The starting design is a nanobody that sits against a largely helical face of TnpV, a protein from Enterococcus, and touches it with all three CDR loops. Every structure and binding effect described here is computed, and none has been measured.

Target sequence: MNSQSIQLSNQKKYDQPLQDYGVIAKEYLKEKYLIQYTTLLTEGTLMEYLHELQTEAINQEMLLEEEMLQERSYPKTENPLVIEAHLKVIQSLAREQVITDLQIQIDNL

Starting nanobody: EVQLVESGGGLVQPGGSLRLSCAASGFTFSLFVMSWVRQAPGKGLEWVAVINPKGSSTDYVDSVKGRFTISRDNAKKSLYLQMNSLRAEDTAVYYCARVFLTGNLERGLRGAVRGQGTLVTVSS

Computed backbone of the complex, before any changes:
């Protein structure tokens, strides 16, 4: 049961709807590389690929945000609105880079 | 479960050769960029070589260009590193890695799935 449950959980993982980065990756692959998109779909590997990219993109965003926080010190203020704006800028920059990274990954497929 | 298992390391004299292998399982190997990375004693991780999913494009750190060759066999889900003209400074643990291509390989290596590594010692 636990082994079957683990296998079923993995199948359900790839059956779940893509989120955020996974949707971006799917649309980029389909728009730019329709033949590769169709091949992955018919081989039954498309959702595995997209879910793995989604997971890796989320991890890379977290790592990049950590790097940027070390390079761009917190503002010297107690004002929570200024601190929040600083964090939002970092999140936005990290997201832009991760989307570019996803496109590069797909281009090298 | 993603697994990467390296083999082929050992003790070799300067000028010698070794061929490293990596067996991959738990993912569709042919869809991913793969890399060899190494860690010398007391040092951080250094990427050594990278290869695209099709095996048609490769790149190397300058210190190994002309001496090392990365290759892959997608049917066998295997990655290889042919190391020729080995030098003492090549002594390191070598890891097979599945890498998310970014604009910063050091960040990509921090997040990469890696095997246990195989030790290469180049010594007289």
């Amino acid at each position: 049961m636990n082994s079957q449950s683990i296998q079923l959980s993995n199948q359900k993982k790839y059956d779940q709807p893509l989120q955020d980065y996974g949707v971006i990756a799917k649309e980029y692959l389909k728009e730019k590389y329709l033949i590769q998109y169709t091949t992955l779909l018919t081989e039954g590997t498309l959702m595995e690929y997209l879910h793995e990219l989604q997971t890796e993109a989320i991890n890379q965003e977290m790592l990049l945000e950590e790097e940027m926080l070390q390079e761009r010190s917190y503002p010297k203020t107690e004002n929570p609105l200024v601190i929040e704006a600083h964090l939002k800028v970092i999140q936005s920059l990290a997201r832009e880079q991760v989307i570019t990274d996803l496109q590069i990954q797909i281009d090298n497929l | 479960e993603v697994q990467l298992v390296e083999s082929g390391g050992g003790l070799v004299q300067p000028g010698g050769s070794l061929r490293l292998s990596c067996a991959a399982s738990g993912f569709t190997f042919s869809l991913f960029v793969m890399s060899w990375v190494r860690q010398a004693p007391g040092k951080g991780l250094e990427w050594v070589a990278v290869i695209n999913p099709k095996g048609s494009s490769t790149d190397y750190v300058d210190s190994v260009k002309g001496r090392f060759t990365i290759s892959r066999d997608n049917a066998k889900k295997s990655l290889y590193l042919q190391m020729n003209s080995l030098r003492a400074e090549d002594t390191a643990v070598y890891y097979c890695a599945r890498v998310f291509l970014t604009g910063n390989l050091e960040r990509g290596l921090r997040g990469a799935v890696r095997g246990q590594g195989t030790l290469v010692t180049v010594s007289s």

Residues are numbered sequentially along each chain, without an antibody numbering scheme. In CDR1, Thr28, Leu31 and Phe32 meet the target around its Glu48, Tyr49 and Glu52. CDR2 reaches the target's C-terminal end. In CDR3, Phe100 and Leu101 lie against the helices, while Arg98, Arg107 and Arg110 pair with acidic target side chains. Each round makes substitutions in the parent, the best nanobody so far.

Arg107 in CDR3 forms a salt bridge with target Asp101, hydrogen-bonds to Gln60 and leans on Leu63 and Leu64. Is the binder improved by Arg107→Leu?

Prediction: It appears not; little changes, and the parent stays. Leucine touches both target leucines and Glu67, and bonds to Gln60 through its backbone. Binder Thr102 gains a hydrogen bond to target Asp101, which may offset the lost salt bridge.

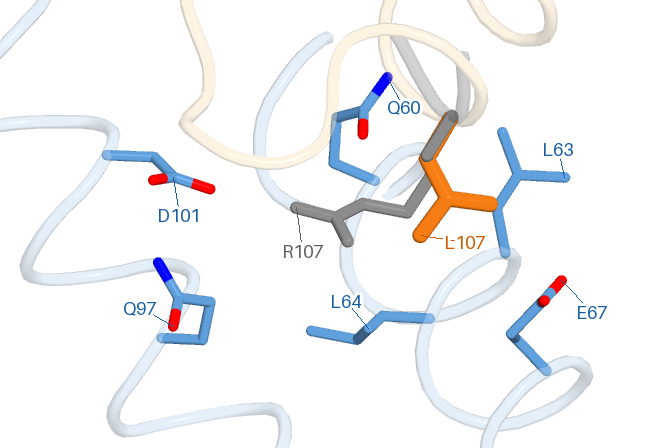
Arg107→Leu near target Gln60, Leu63, Leu64 and Asp101, with the old side chain gray, the new one orange and target residues blue. These views use one predicted model apiece and draw its polar contacts as dashes; the text goes by what most predictions agree on, which may be fewer bonds.

Phe32 in CDR1 rests against target Glu52. Does Phe32→Asp strengthen the binder's hold?

Prediction: No, modelled binding gets much weaker. The variant has no reliable placement on the target. A likely reason is that aspartate removes an aromatic surface and brings a negative charge to an acidic patch.

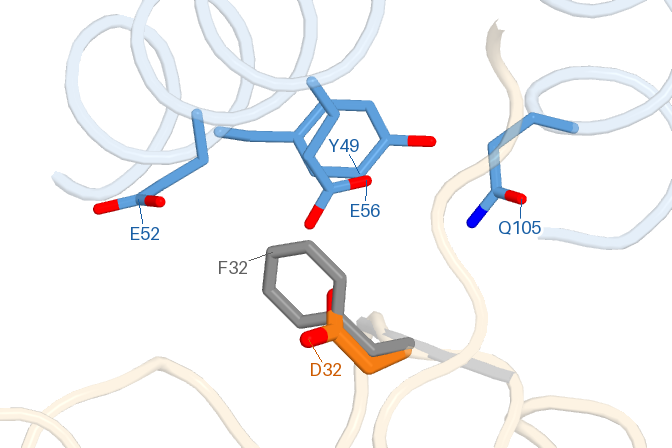
Phe32→Asp laid onto the parent's pose, near target Tyr49, Glu52 and Glu56.

Gly108 in CDR3 only grazes target Gln60. Does the Gly108→Asn variant bind less or more avidly than the parent?

Prediction: Less avidly. Asparagine finds no lasting partner, although binder Phe100 gains contact with target Gln105. The contacts do not explain the loss; perhaps the loop needs glycine's backbone freedom.

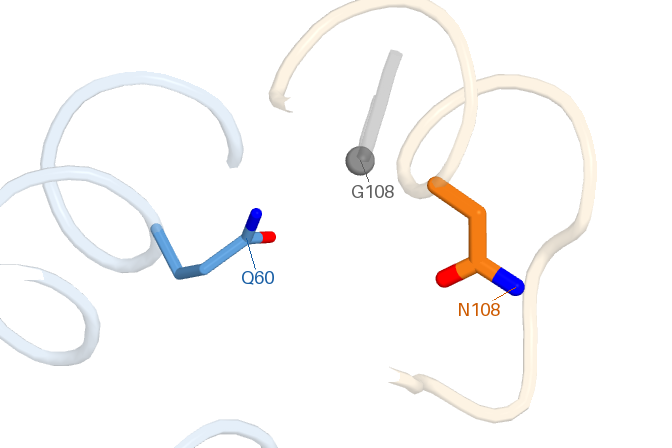
Gly108→Asn beside target Gln60.

Phe100 in CDR3 sits among target Glu56, Gln60, Asp101 and Leu102. Is the Phe100→Trp variant predicted to bind more strongly?

Prediction: Yes, it appears to, and it becomes the parent. Tryptophan keeps those neighbors, adds target Ala57 and Gln105, and hydrogen-bonds to Asp101. Its larger ring probably fills the site better while offering an NH to the carboxylate.

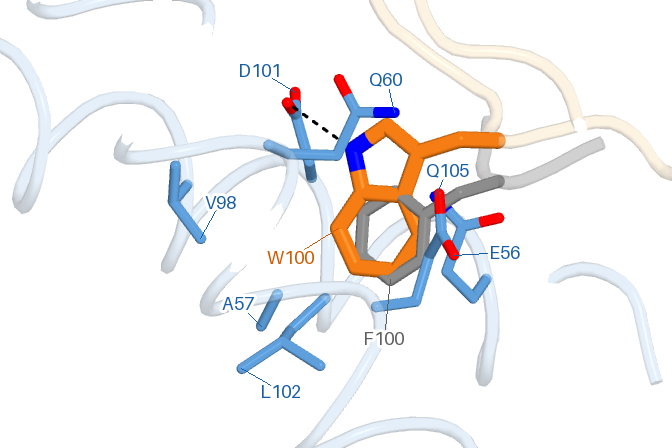
Phe100→Trp among target Glu56, Ala57, Gln60, Asp101, Leu102 and Gln105.

Trp100 now occupies that site, while Glu106, further along CDR3, has no persistent target contact. Is the binder improved by Trp100→Phe + Glu106→Lys?

Prediction: It appears not; binding worsens sharply. Phenylalanine gives up target Ala57, Gln105 and the hydrogen bond to Asp101, and Lys106 finds no partner. The contacts point to position 100, though this pair alone cannot separate the two effects.

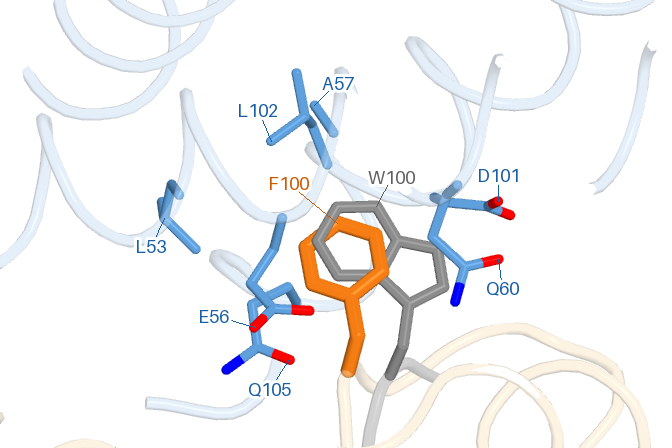
Trp100→Phe among target Glu56, Ala57, Gln60, Asp101, Leu102 and Gln105.

With Trp100 left in place, does Glu106→Lys alone, at a position clear of the target, strengthen the hold?

Prediction: No, computed binding stays roughly where it was, and Glu106 remains. Lysine also stays out of contact. Since the charge reversal is tolerated, the previous loss most likely came from removing tryptophan.

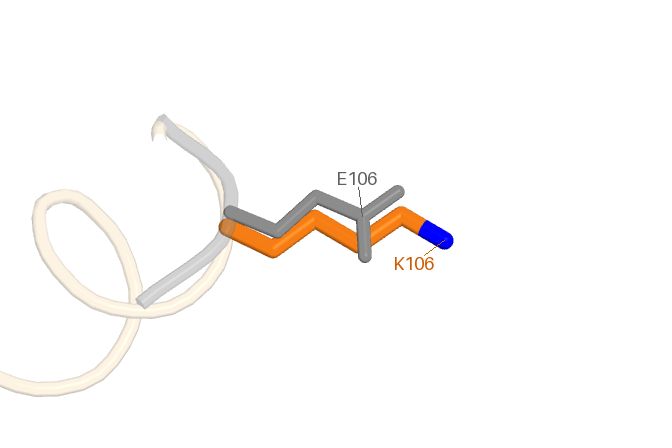
Glu106→Lys, with no target residue close enough to draw.

Arg98 in CDR3 forms a salt bridge with target Glu56, which also borders the site holding Trp100. Does Arg98→Tyr + Trp100→Gln make the nanobody bind less or more avidly?

Prediction: Far less avidly. No dependable bound arrangement emerges. Losing both a charge pair and a large ring plausibly undermines CDR3's grip, but the share of each substitution is unknown.

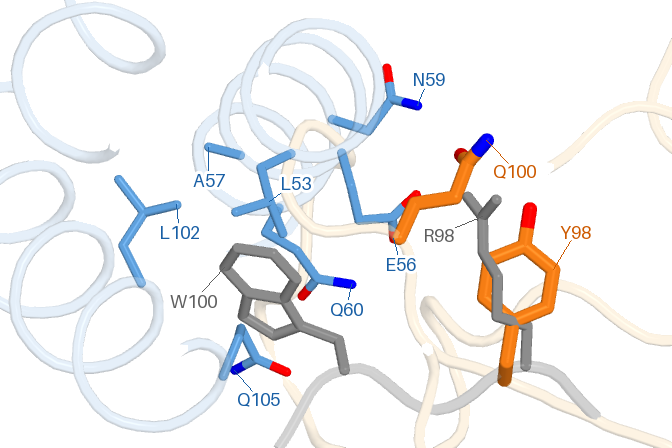
Arg98→Tyr + Trp100→Gln laid onto the parent's pose, near target Glu56, Gln60, Leu102 and Gln105.

Ala112 in CDR3 makes no sustained contact with the target. Is the Ala112→Ser variant expected to bind more strongly?

Prediction: No, it appears comparable, and alanine stays. Serine does not engage the target either, so its hydroxyl probably has little to contribute.

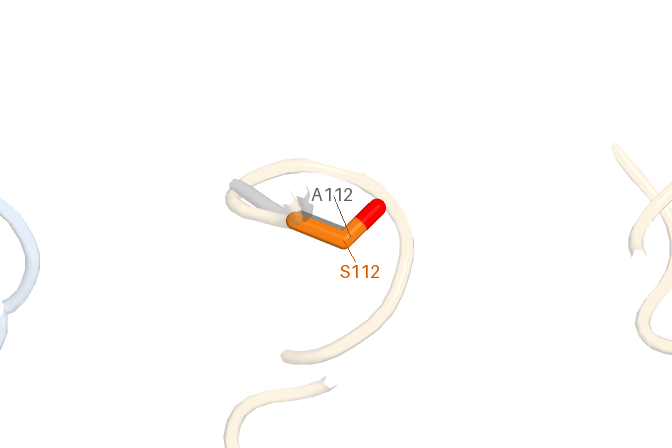
Ala112→Ser, with no target residue near enough to show.

Asn104 and Leu105 in the binder's CDR3 also lack regular target partners. Is the binder improved by Asn104→Gly + Leu105→Ser?

Prediction: It appears so, and both join Trp100 in the parent. The contacts do not explain the gain: neither new residue settles on the target, and target Asp101 loses its hydrogen bond to binder Thr102 and its salt bridge to Arg107. The loop may adopt its bound shape more easily, but neither substitution can be credited alone.

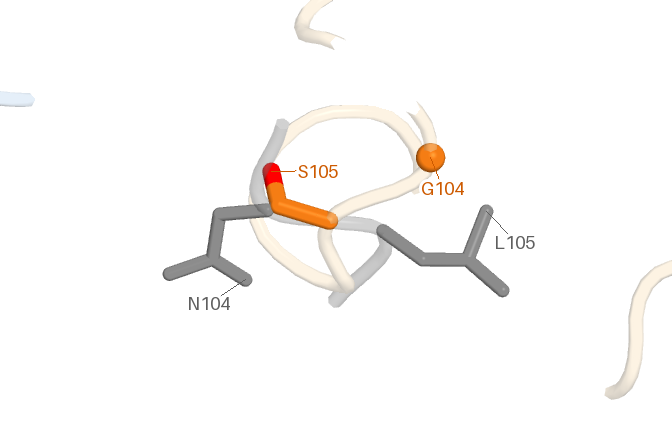
Asn104→Gly + Leu105→Ser, with the old binder laid onto the new pose and no target residue close enough to draw.

Leu31 in CDR1 nestles against target Leu40, Tyr49 and Leu109, while binder Trp100 reaches from target Glu56 across to Gln105. Does Leu31→Met + Trp100→Tyr strengthen the hold?

Prediction: No, modelled binding gets much weaker. The variant cannot be placed with confidence. Both swaps look conservative, but they reshape separate packing sites at once, and either could be responsible.

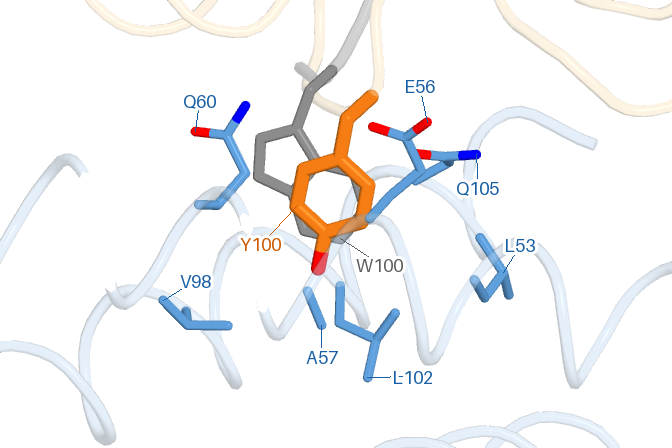
Trp100→Tyr near target Glu56, Ala57, Gln60, Val98, Leu102 and Gln105.

The parent's Trp100 combines its packing with a hydrogen bond to target Asp101. Does a variant with only Trp100→Tyr bind less or more avidly?

Prediction: Far less avidly. Tyrosine touches the same residues, but its hydrogen bonding goes to the backbone of target Val98 and Leu102 instead of to Asp101. Tryptophan's ring shape and donor position seem to matter. This substitution could account for the previous loss, leaving the effect of Met31 unresolved.

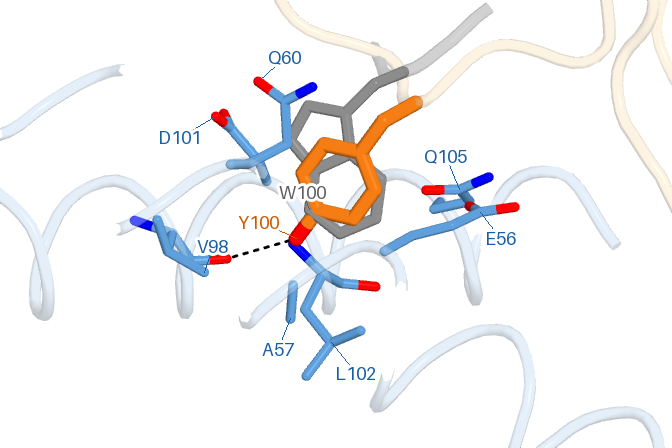
Trp100→Tyr among target Glu56, Gln60, Val98, Asp101 and Leu102.

Lys54 in CDR2 just brushes target Leu109. Is the Lys54→Phe variant predicted to bind more strongly?

Prediction: No, it appears to bind more weakly. The ring finds no stable contact, and binder Thr28 loses its packing against target Glu48 and Glu52. Lysine may better suit an exposed spot near the target's negatively charged chain end.

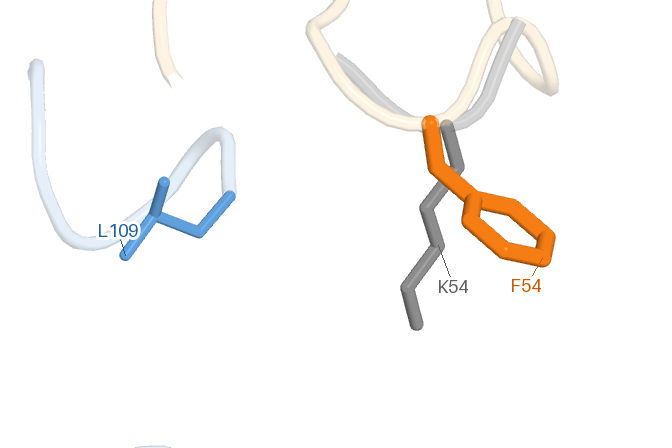
Lys54→Phe beside target Leu109.

In the current parent, Phe32 lies against target Tyr49 and Glu52. Is the binder improved by Phe32→Tyr?

Prediction: It appears so, and Tyr32 is carried forward. The ring keeps both neighbors and gains a hydrogen bond to Glu52, while binder Leu101 adds packing against target Gln105. Unlike aspartate, tyrosine preserves the aromatic surface and gives the carboxylate a donor, which probably explains their opposite outcomes.

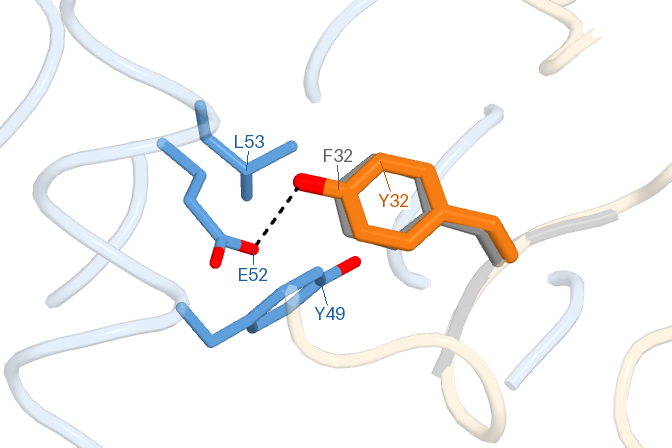
Phe32→Tyr beside target Tyr49, Glu52 and Leu53.

Next door, binder Leu31 still meets target Leu40, Tyr49 and Leu109. Does Leu31→Val strengthen the hold?

Prediction: No, computed binding falls steeply. Valine keeps Tyr49 and Leu109 but loses Leu40, and binder Thr28 and Leu101 also lose some packing. The shorter side chain apparently cannot span this hydrophobic patch.

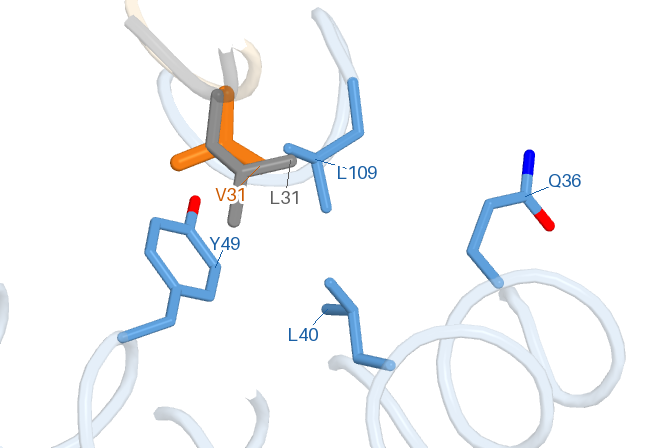
Leu31→Val among target Gln36, Leu40, Tyr49 and Leu109.

Binder Leu101 lies along target Ile104, Gln105 and Asn108, with its backbone hydrogen-bonded to Gln105. Does the Leu101→Met variant bind less or more avidly?

Prediction: About equally avidly, so leucine stays. Methionine loses Asn108 but retains the rest, including the backbone bond, suggesting some latitude for a similarly sized hydrophobic side chain.

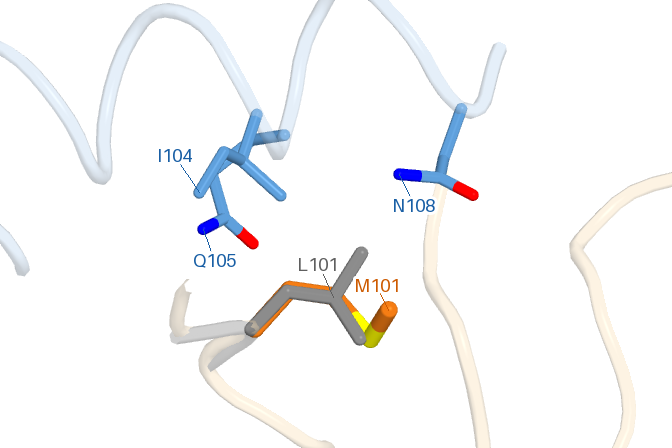
Leu101→Met beside target Ile104, Gln105 and Asn108.

The parent's Tyr32 and Trp100 hydrogen-bond to target Glu52 and Asp101, respectively. Is the Tyr32→Phe + Trp100→Phe variant expected to bind more strongly?

Prediction: No, it appears to bind far more weakly. Both rings still lie against the target, but those hydrogen bonds vanish, as does position 100's contact with target Gln105. In line with the single substitutions, plain aromatic rings seem to serve these sites less well.

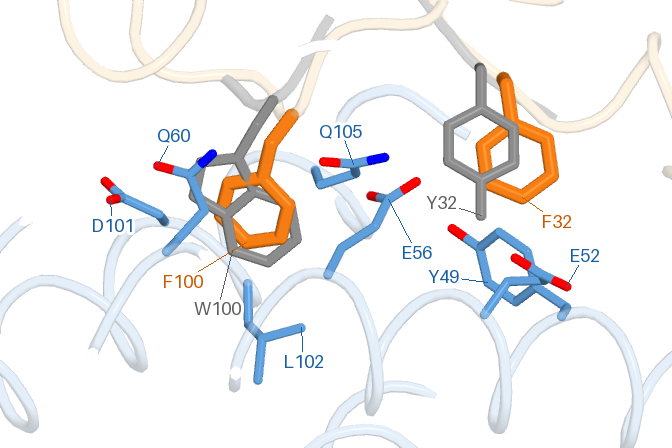
Tyr32→Phe + Trp100→Phe near target Tyr49, Glu52, Glu56, Asp101 and Gln105.

Binder Leu31 covers target Leu40, Tyr49 and Leu109, and binder Tyr32 engages Tyr49 and Glu52. Is the design improved by Leu31→His + Tyr32→Phe?

Prediction: It appears not; binding worsens greatly. Histidine hydrogen-bonds to target Glu52 but loses Leu109, while phenylalanine loses Tyr49 and the bond to Glu52. A polar ring in the hydrophobic patch may compound the missing hydroxyl, though His31 is not tested alone.

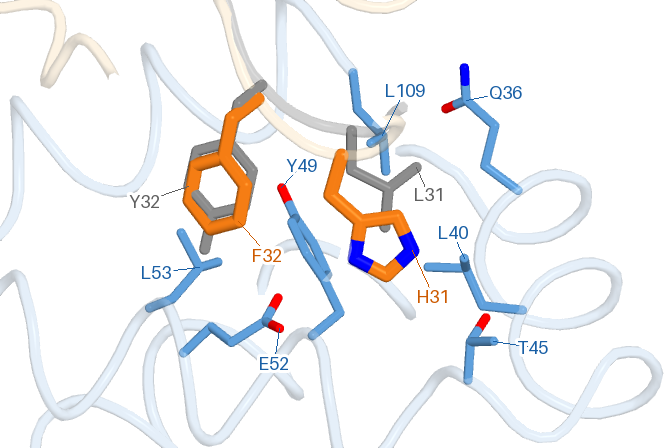
Leu31→His + Tyr32→Phe near target Leu40, Tyr49, Glu52 and Leu109.

The best design overall carries Phe32→Tyr + Phe100→Trp + Asn104→Gly + Leu105→Ser. It is predicted to bind far better than the starting nanobody, with a confidently modelled interface.

Final nanobody: EVQLVESGGGLVQPGGSLRLSCAASGFTFSLYVMSWVRQAPGKGLEWVAVINPKGSSTDYVDSVKGRFTISRDNAKKSLYLQMNSLRAEDTAVYYCARVWLTGGSERGLRGAVRGQGTLVTVSS

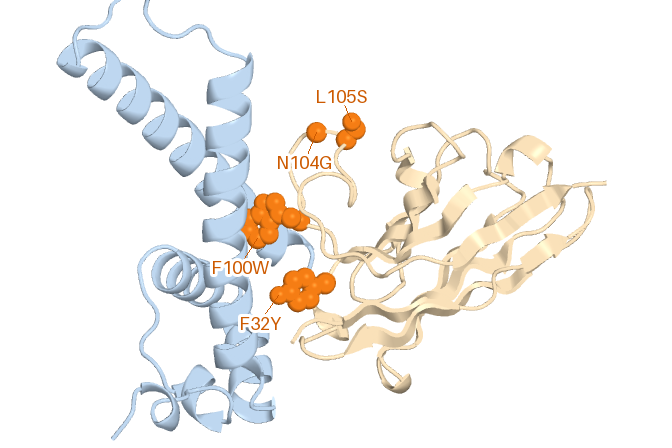
The whole final complex, with the target pale blue, the binder pale orange and side chains that differ from the start as orange spheres.

Against this face of TnpV, the predictions favor an interface carried by binder positions 31, 32 and 100. Leucine at 31 spans the hydrophobic patch of target Leu40, Tyr49 and Leu109. Tyrosine at 32 and tryptophan at 100 each combine aromatic packing with a hydrogen bond to an acidic target residue, Glu52 and Asp101 respectively. Around them, the favored binder has leucine or methionine at 101 and keeps Arg98 paired with target Glu56, although that arginine is never changed alone.

The predictions also favor binder Gly104 and Ser105 as a pair, and tolerate lysine at 106, leucine at 107 and serine at 112. They argue against valine at 31, aspartate at 32, phenylalanine at 54, asparagine at 108 and the smaller rings of phenylalanine or tyrosine at 100.